# Fitting a helical minibinder to bacterial thymidylate kinase

How does a small protein cover an oily surface while also accommodating the polar and charged groups around it? This site on bacterial thymidylate kinase poses that problem, mixing aliphatic and aromatic side chains with glutamine, arginine and glutamate. Our 65-residue minibinder meets it with two helices.

Target: MKRGIFITFEGIDGCGKSTQSERLANFLIERGVDVITTREPGGTPVAEQIRKILLDRNYAEISPRTELFLYLASRAQHTYEIIAPALESGKWVISDRFFDSSVAYQGFARGLGMKQVLEMSLMATGGLAPDLTFFLDISPEQASLRMKKQGKILDRLESEREEFMSKVREGYLLIARDNPERFIKIDGSNSPDVVWSDVKKFFLKKYPELVKNLQFAK

Starting binder: SAEEEDEAFLERFFEEMRELMEEFVRRLAEIYAAGEDEPEAVRELLREFSKATEALWEERIRHFA

Here is the predicted structure of the unmutated complex.
Amino acid sequence: MKRGIFITFEGIDGCGKSTQSERLANFLIERGVDVITTREPGGTPVAEQIRKILLDRNYAEISPRTELFLYLASRAQHTYEIIAPALESGKWVISDRFFDSSVAYQGFARGLGMKQVLEMSLMATGGLAPDLTFFLDISPEQASLRMKKQGKILDRLESEREEFMSKVREGYLLIARDNPERFIKIDGSNSPDVVWSDVKKFFLKKYPELVKNLQFAK
Amino acid sequence: SAEEEDEAFLERFFEEMRELMEEFVRRLAEIYAAGEDEPEAVRELLREFSKATEALWEERIRHFA
């Protein structure tokens, strides 16, 4: 039985990951691919509990290194319980975030070291890595504009978040530079339909066998 | 050789870190399954996890100093 393909979506908040991951999942389903979708942190009952801890202001005193280890524990459980078994059974997996998030957020933006975080991430996953990652690149300013259209008022704390997200984006850009065959930068500032067209084009370039099914999926 | 000793150390370090993470996940699941006083029990678990992982990280620092 052939192992499934593991695809991930990455980017700062507001970049459109959930929209594009859903479109790719539907595209694959229409072509007879057995696919599951998931997200990080989370994906299992205990991993969702770790997500709650990470998002809870009552635990704001958590050190940056402890924060990293919580993400890694969540990822280890998610990989063991969901992702690896699905791939081994021949299912494809599309995840909204994976270890590249930790490399960008904790490794680069928090200053914990990109190489060290990658090494620990691979330990947590038993060496499992994405086969293909779509990085939906937008600027923090564009993400903020999308939030303003939702009626959110920016204040001083939001400006500090923009500065942090600028560091996260820089981290993602470094990953793309160092991993051009796996980690594909897509201009996320375009409309969802244009972004999807770009994602689909790169996907079909890597998996051309799925083009044959397009002649039947009108 | 020094390179072989470094590799052996890192393998043990990563295995021990993995074990700490697995224990944390197991104990967290037990706390929520029990349904009692979750915030206090979770804080205690976090303190234990942080202490154990920091101690292991300090061993790594000493090894490569």

All structures here are computed, as are the binding verdicts drawn from them; nothing is measured. Each design edits the best binder so far, called the parent, and is compared with it.

## 1. What happens when three helix 2 residues change together?

The edits are F to Y at position 49, E to L at position 54 and R to Y at position 60. The phenylalanine rests on target F69 and L70, while the charged residues pair with target R65 and E119, respectively.

Prediction: Binding diminishes sharply, and the parent stays. Binder Y49 hydrogen-bonds to the target's F69 backbone, but both salt bridges disappear. Their loss may matter, though the edits' effects cannot be separated.

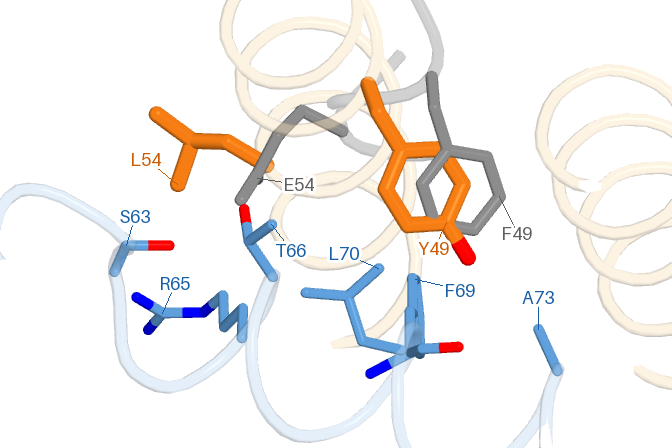
The edits at positions 49 and 54 near target R65, F69 and L70, with old side chains gray, new ones orange and target residues blue. The close-ups each come from a single predicted structure, whose polar contacts are dashed; only those that persist from model to model count as bonds in the text.

## 2. What does serine do at position 32?

Y to S at position 32 removes a ring that lies against target Q49.

Prediction: Binding holds steady, so the parent remains. Serine hydrogen-bonds to the same glutamine, suggesting that either kind of contact serves.

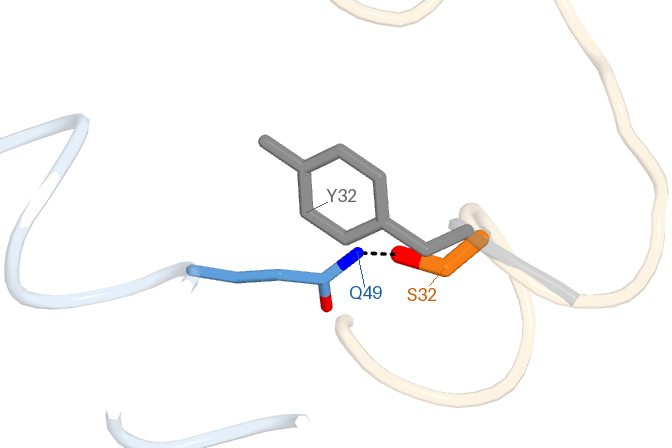
Y to S at position 32, beside target Q49.

## 3. How does isoleucine fare at position 60?

R to I at position 60 replaces the arginine paired with target E119.

Prediction: The edit diminishes binding and is dropped. Isoleucine finds no lasting partner, probably lacking the reach and polarity for this charged edge.

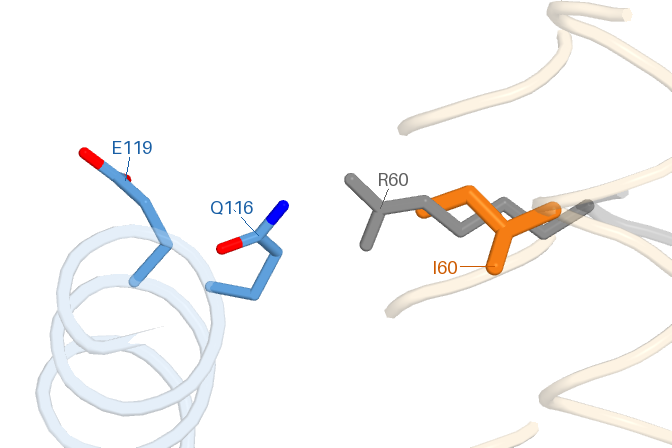
R to I at position 60, near target Q116 and E119.

## 4. What does a hydroxyl do at position 14?

F to Y at position 14 modifies a ring nestled against target M120 and M123.

Prediction: Tyrosine boosts binding, giving a new parent. It keeps both methionine contacts and hydrogen-bonds to target E119, although binder R60 loses its salt bridge there. The gain plausibly comes from serving both oily and polar neighbors with one side chain.

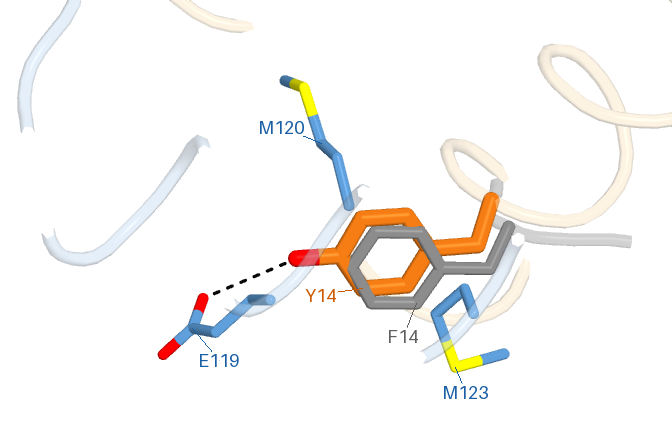
F to Y at position 14, with target E119, M120 and M123.

## 5. How does methionine compare with tryptophan?

W to M at position 57 replaces a broad ring touching target R65, F69, L112, Q116 and M120.

Prediction: Binding is essentially unchanged, and tryptophan stays. Methionine retains target R65, F69 and M120, while binder R60 regains its salt bridge, perhaps offsetting the smaller footprint.

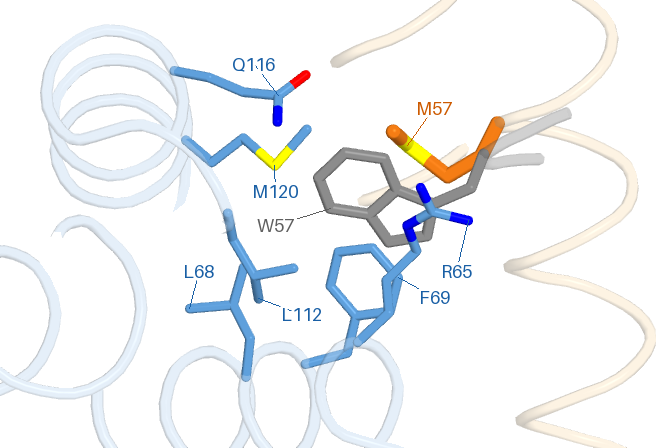
W to M at position 57, among target R65, F69, L112 and M120.

## 6. What follows from an acid at position 61?

I to E at position 61 changes a residue that only grazes target R65.

Prediction: There is no appreciable change in binding, so the edit is left behind. Binder E61 pairs with that arginine as binder E58 lets go, apparently trading one salt bridge for another.

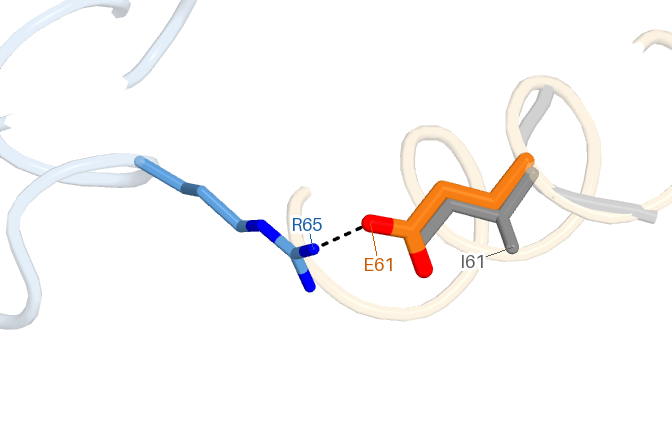
I to E at position 61, beside target R65.

## 7. How does glutamate fare at position 21?

M to E at position 21 replaces a side chain lying on target L72 and A73.

Prediction: This diminishes binding, and the parent stands. Glutamate touches both residues plus target F69, but burying a charge among nonpolar groups probably costs more than the contact returns.

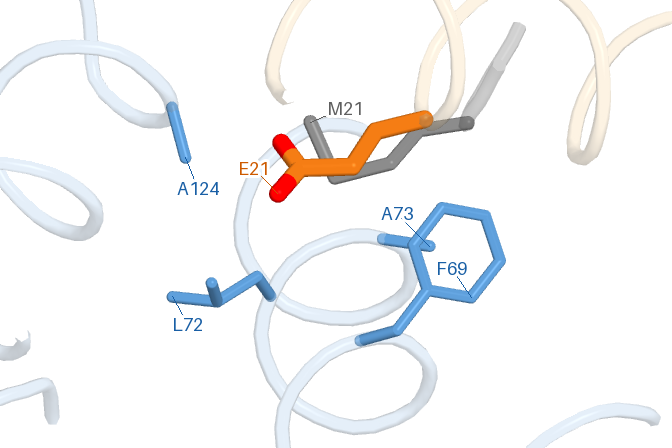
M to E at position 21, with target F69, L72 and A73.

## 8. What does lysine do at position 42?

V to K at position 42 replaces a valine sitting against target I53 and Y59.

Prediction: Binding gets a boost, and this design becomes the parent. Lysine merely brushes target Y59. Elsewhere, binder E54 settles against target R65 and binder R60 against target M120, but the contacts offer no clear explanation.

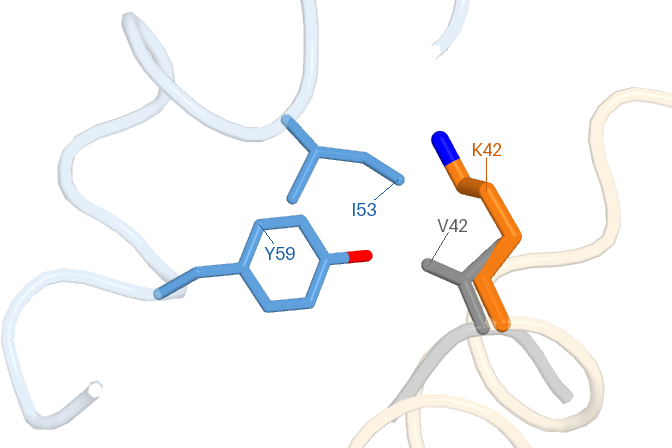
V to K at position 42, near target I53 and Y59.

## 9. What if three aliphatic residues change at once?

The edits are M to Q at position 21, L to N at position 28 and L to Y at position 46. The methionine touches target L72 and A73; binder L28 meets target V46, Q49, I50 and I53; and binder L46 meets target I53, Y59 and L70.

Prediction: Binding is greatly diminished, and all three are discarded. No reliable bound arrangement emerges. Adding polar groups across an oily face is a plausible cause, with no single edit to blame.

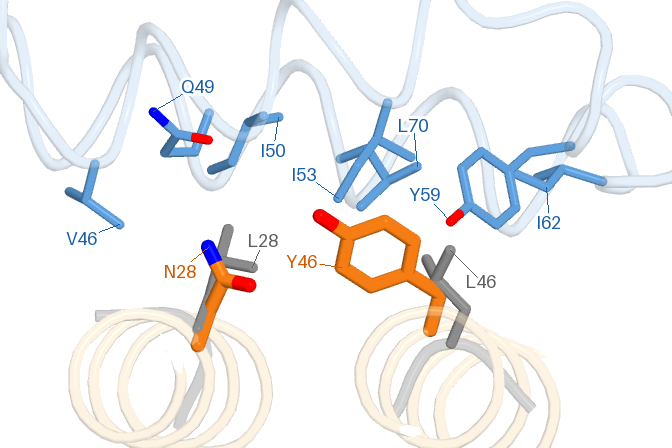
The edits at positions 28 and 46, overlaid on the parent's pose near target V46, I50, I53 and Y59.

## 10. What does a charge do at position 28?

L to E at position 28 replaces the leucine tucked among target V46, Q49, I50 and I53.

Prediction: The edit diminishes binding severely, so leucine remains. Glutamate keeps target V46 and Q49 but loses both isoleucines, suggesting that a carboxylate cannot supply the nonpolar packing needed here.

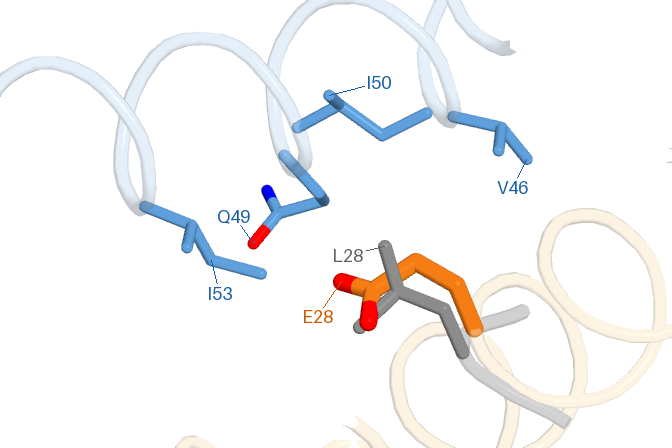
L to E at position 28, with target V46, Q49, I50 and I53.

## 11. And what about alanine there?

L to A at position 28 shortens that same leucine, the parent's link to target V46, Q49, I50 and I53.

Prediction: Again binding diminishes steeply, and the parent is kept. Alanine makes no persistent target contact. Together with the glutamate result, this implies that the position needs hydrophobic bulk as well as neutrality.

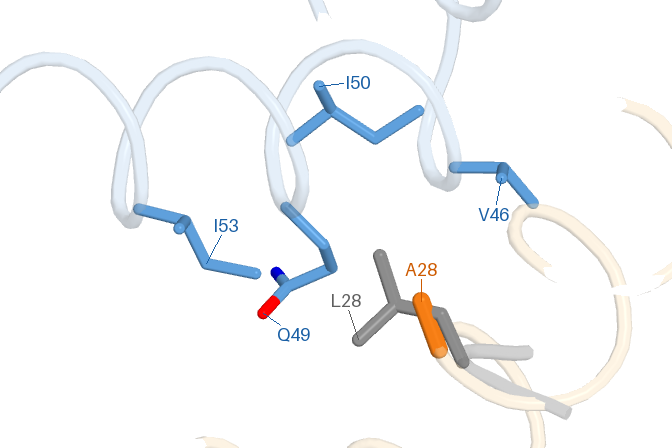
L to A at position 28, facing target V46, Q49, I50 and I53.

## 12. What comes of editing positions 18, 54 and 57?

This design combines R to V at position 18, E to F at position 54 and W to H at position 57. The arginine leans on target M123, the glutamate bonds with target S63 and R65, and the tryptophan spans target R65, F69, L112, Q116 and M120.

Prediction: The trio diminishes binding drastically and is set aside. The model cannot place the binder with confidence. Losing both a salt bridge and a large ring may contribute, but neither is tested alone here.

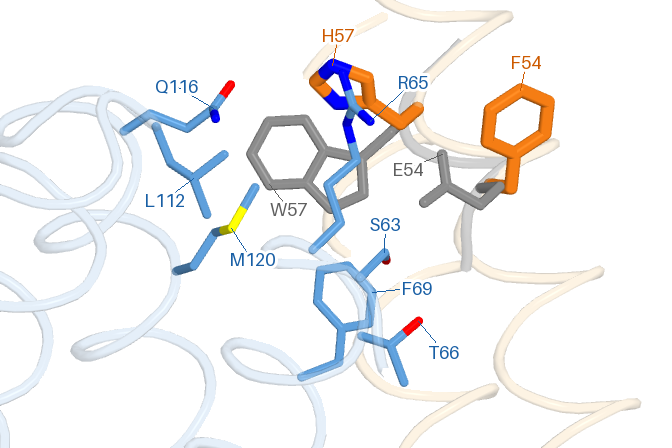
The edits at positions 54 and 57, near target S63, R65, F69 and M120.

## 13. How does an acid at position 61 suit the current parent?

I to E at position 61 returns, now alongside binder K42. The isoleucine still only skims target R65.

Prediction: Binding stays about level, as before, and the parent is retained. Binder E61 again takes over from binder E58, so the extra acid seems redundant.

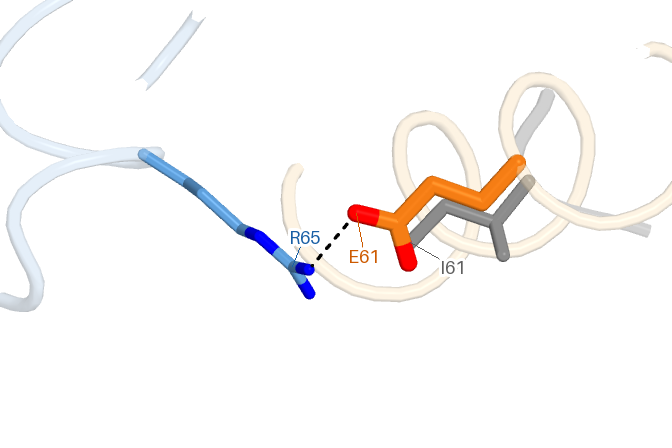
I to E at position 61, next to target R65.

## 14. What does glutamate do at position 39?

P to E at position 39 replaces a proline in faint contact with target Y59.

Prediction: The edit leaves binding much the same and is not kept. Glutamate hydrogen-bonds to the tyrosine but approaches target D56, whose like charge may cancel the benefit.

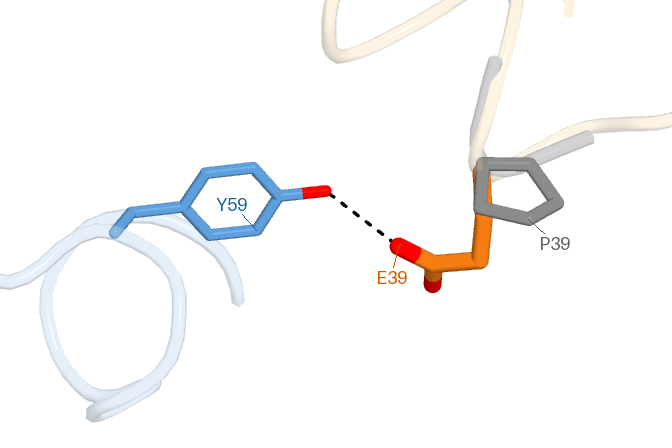
P to E at position 39, beside target Y59.

## 15. How do phenylalanine, glutamate and threonine combine?

The edits are M to F at position 21, L to E at position 28 and S to T at position 50. The methionine contacts target L72 and A73, the leucine target V46, Q49, I50 and I53, and the serine just reaches target T66.

Prediction: Binding diminishes heavily, leaving the parent in place. No dependable pose is found. The edit at position 28 is very costly by itself, so little can be inferred about the other two.

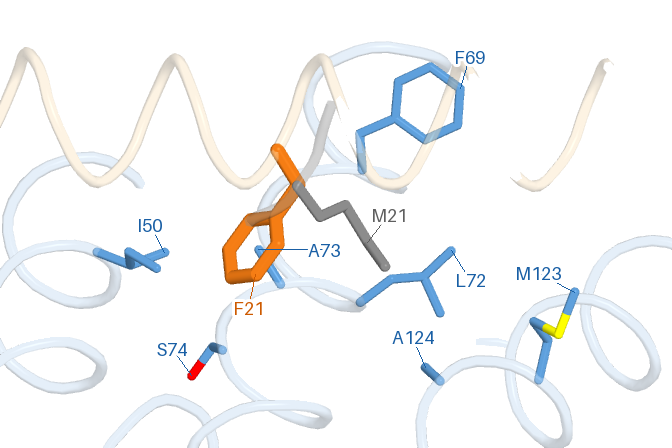
M to F at position 21, near target F69, L72 and A73.

## 16. How do leucine, lysine and alanine combine?

The edits are M to L at position 21, R to K at position 43 and S to A at position 50. The methionine rests on target L72 and A73, the arginine lightly touches target N58 and Y59, and the serine grazes target T66.

Prediction: Together they boost binding, and all three are kept. Binder L21 adds target F69 to the methionine's contacts, binder K43 lies against target Y59, and binder A50 fits against target T66. Closer nonpolar packing may explain the gain, but the credit belongs to the set.

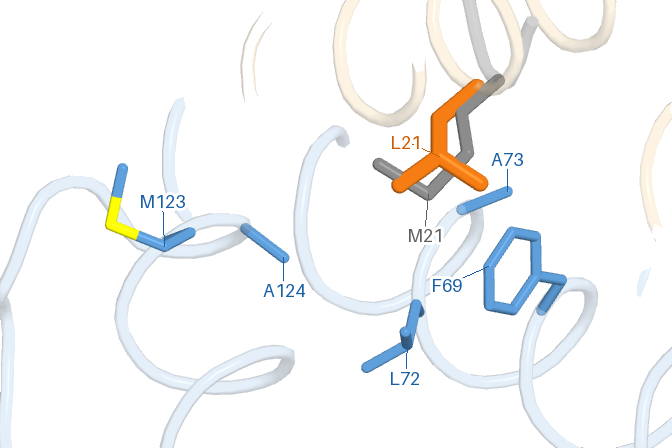
M to L at position 21, with target F69, L72 and A73.

## What the target wants

Design 16 is the best overall, carrying Y14, L21, K42, K43 and A50. It has a confidently modelled interface and is predicted to bind far better than the start.

Final binder: SAEEEDEAFLERFYEEMRELLEEFVRRLAEIYAAGEDEPEAKKELLREFAKATEALWEERIRHFA

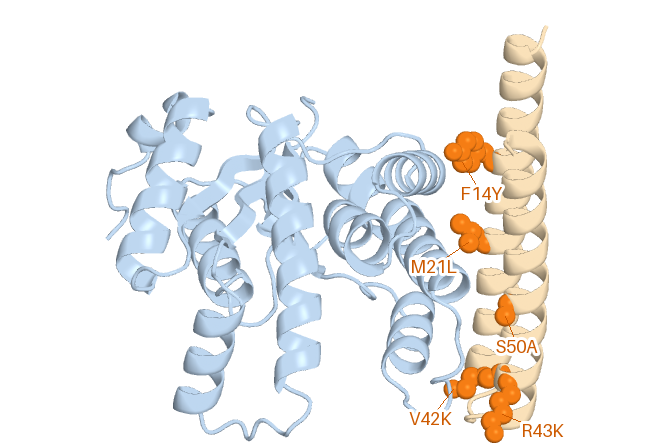
The final complex, with the target pale blue, the binder pale orange and side chains differing from the start as orange spheres.

The predictions favor a well-filled nonpolar center. Binder position 28 needs hydrophobic bulk, such as leucine, against target V46, I50 and I53. Position 21 suits an uncharged aliphatic side chain over target F69, L72 and A73. Binder M17, F24, L46 and F49 extend this surface around target F69 and L70, while position 57 accepts tryptophan or methionine.

Around that center, the models favor tyrosine at binder position 14 and arginine at 60, both near target E119, and the best design retains binder E54 and E58 against target R65. Lysine is preferred to valine at position 42, for unclear reasons. Avoid acids at binder positions 21 and 28, alanine at 28 and isoleucine at 60. New polar contacts at positions 32, 39 and 61 bring no predicted gain.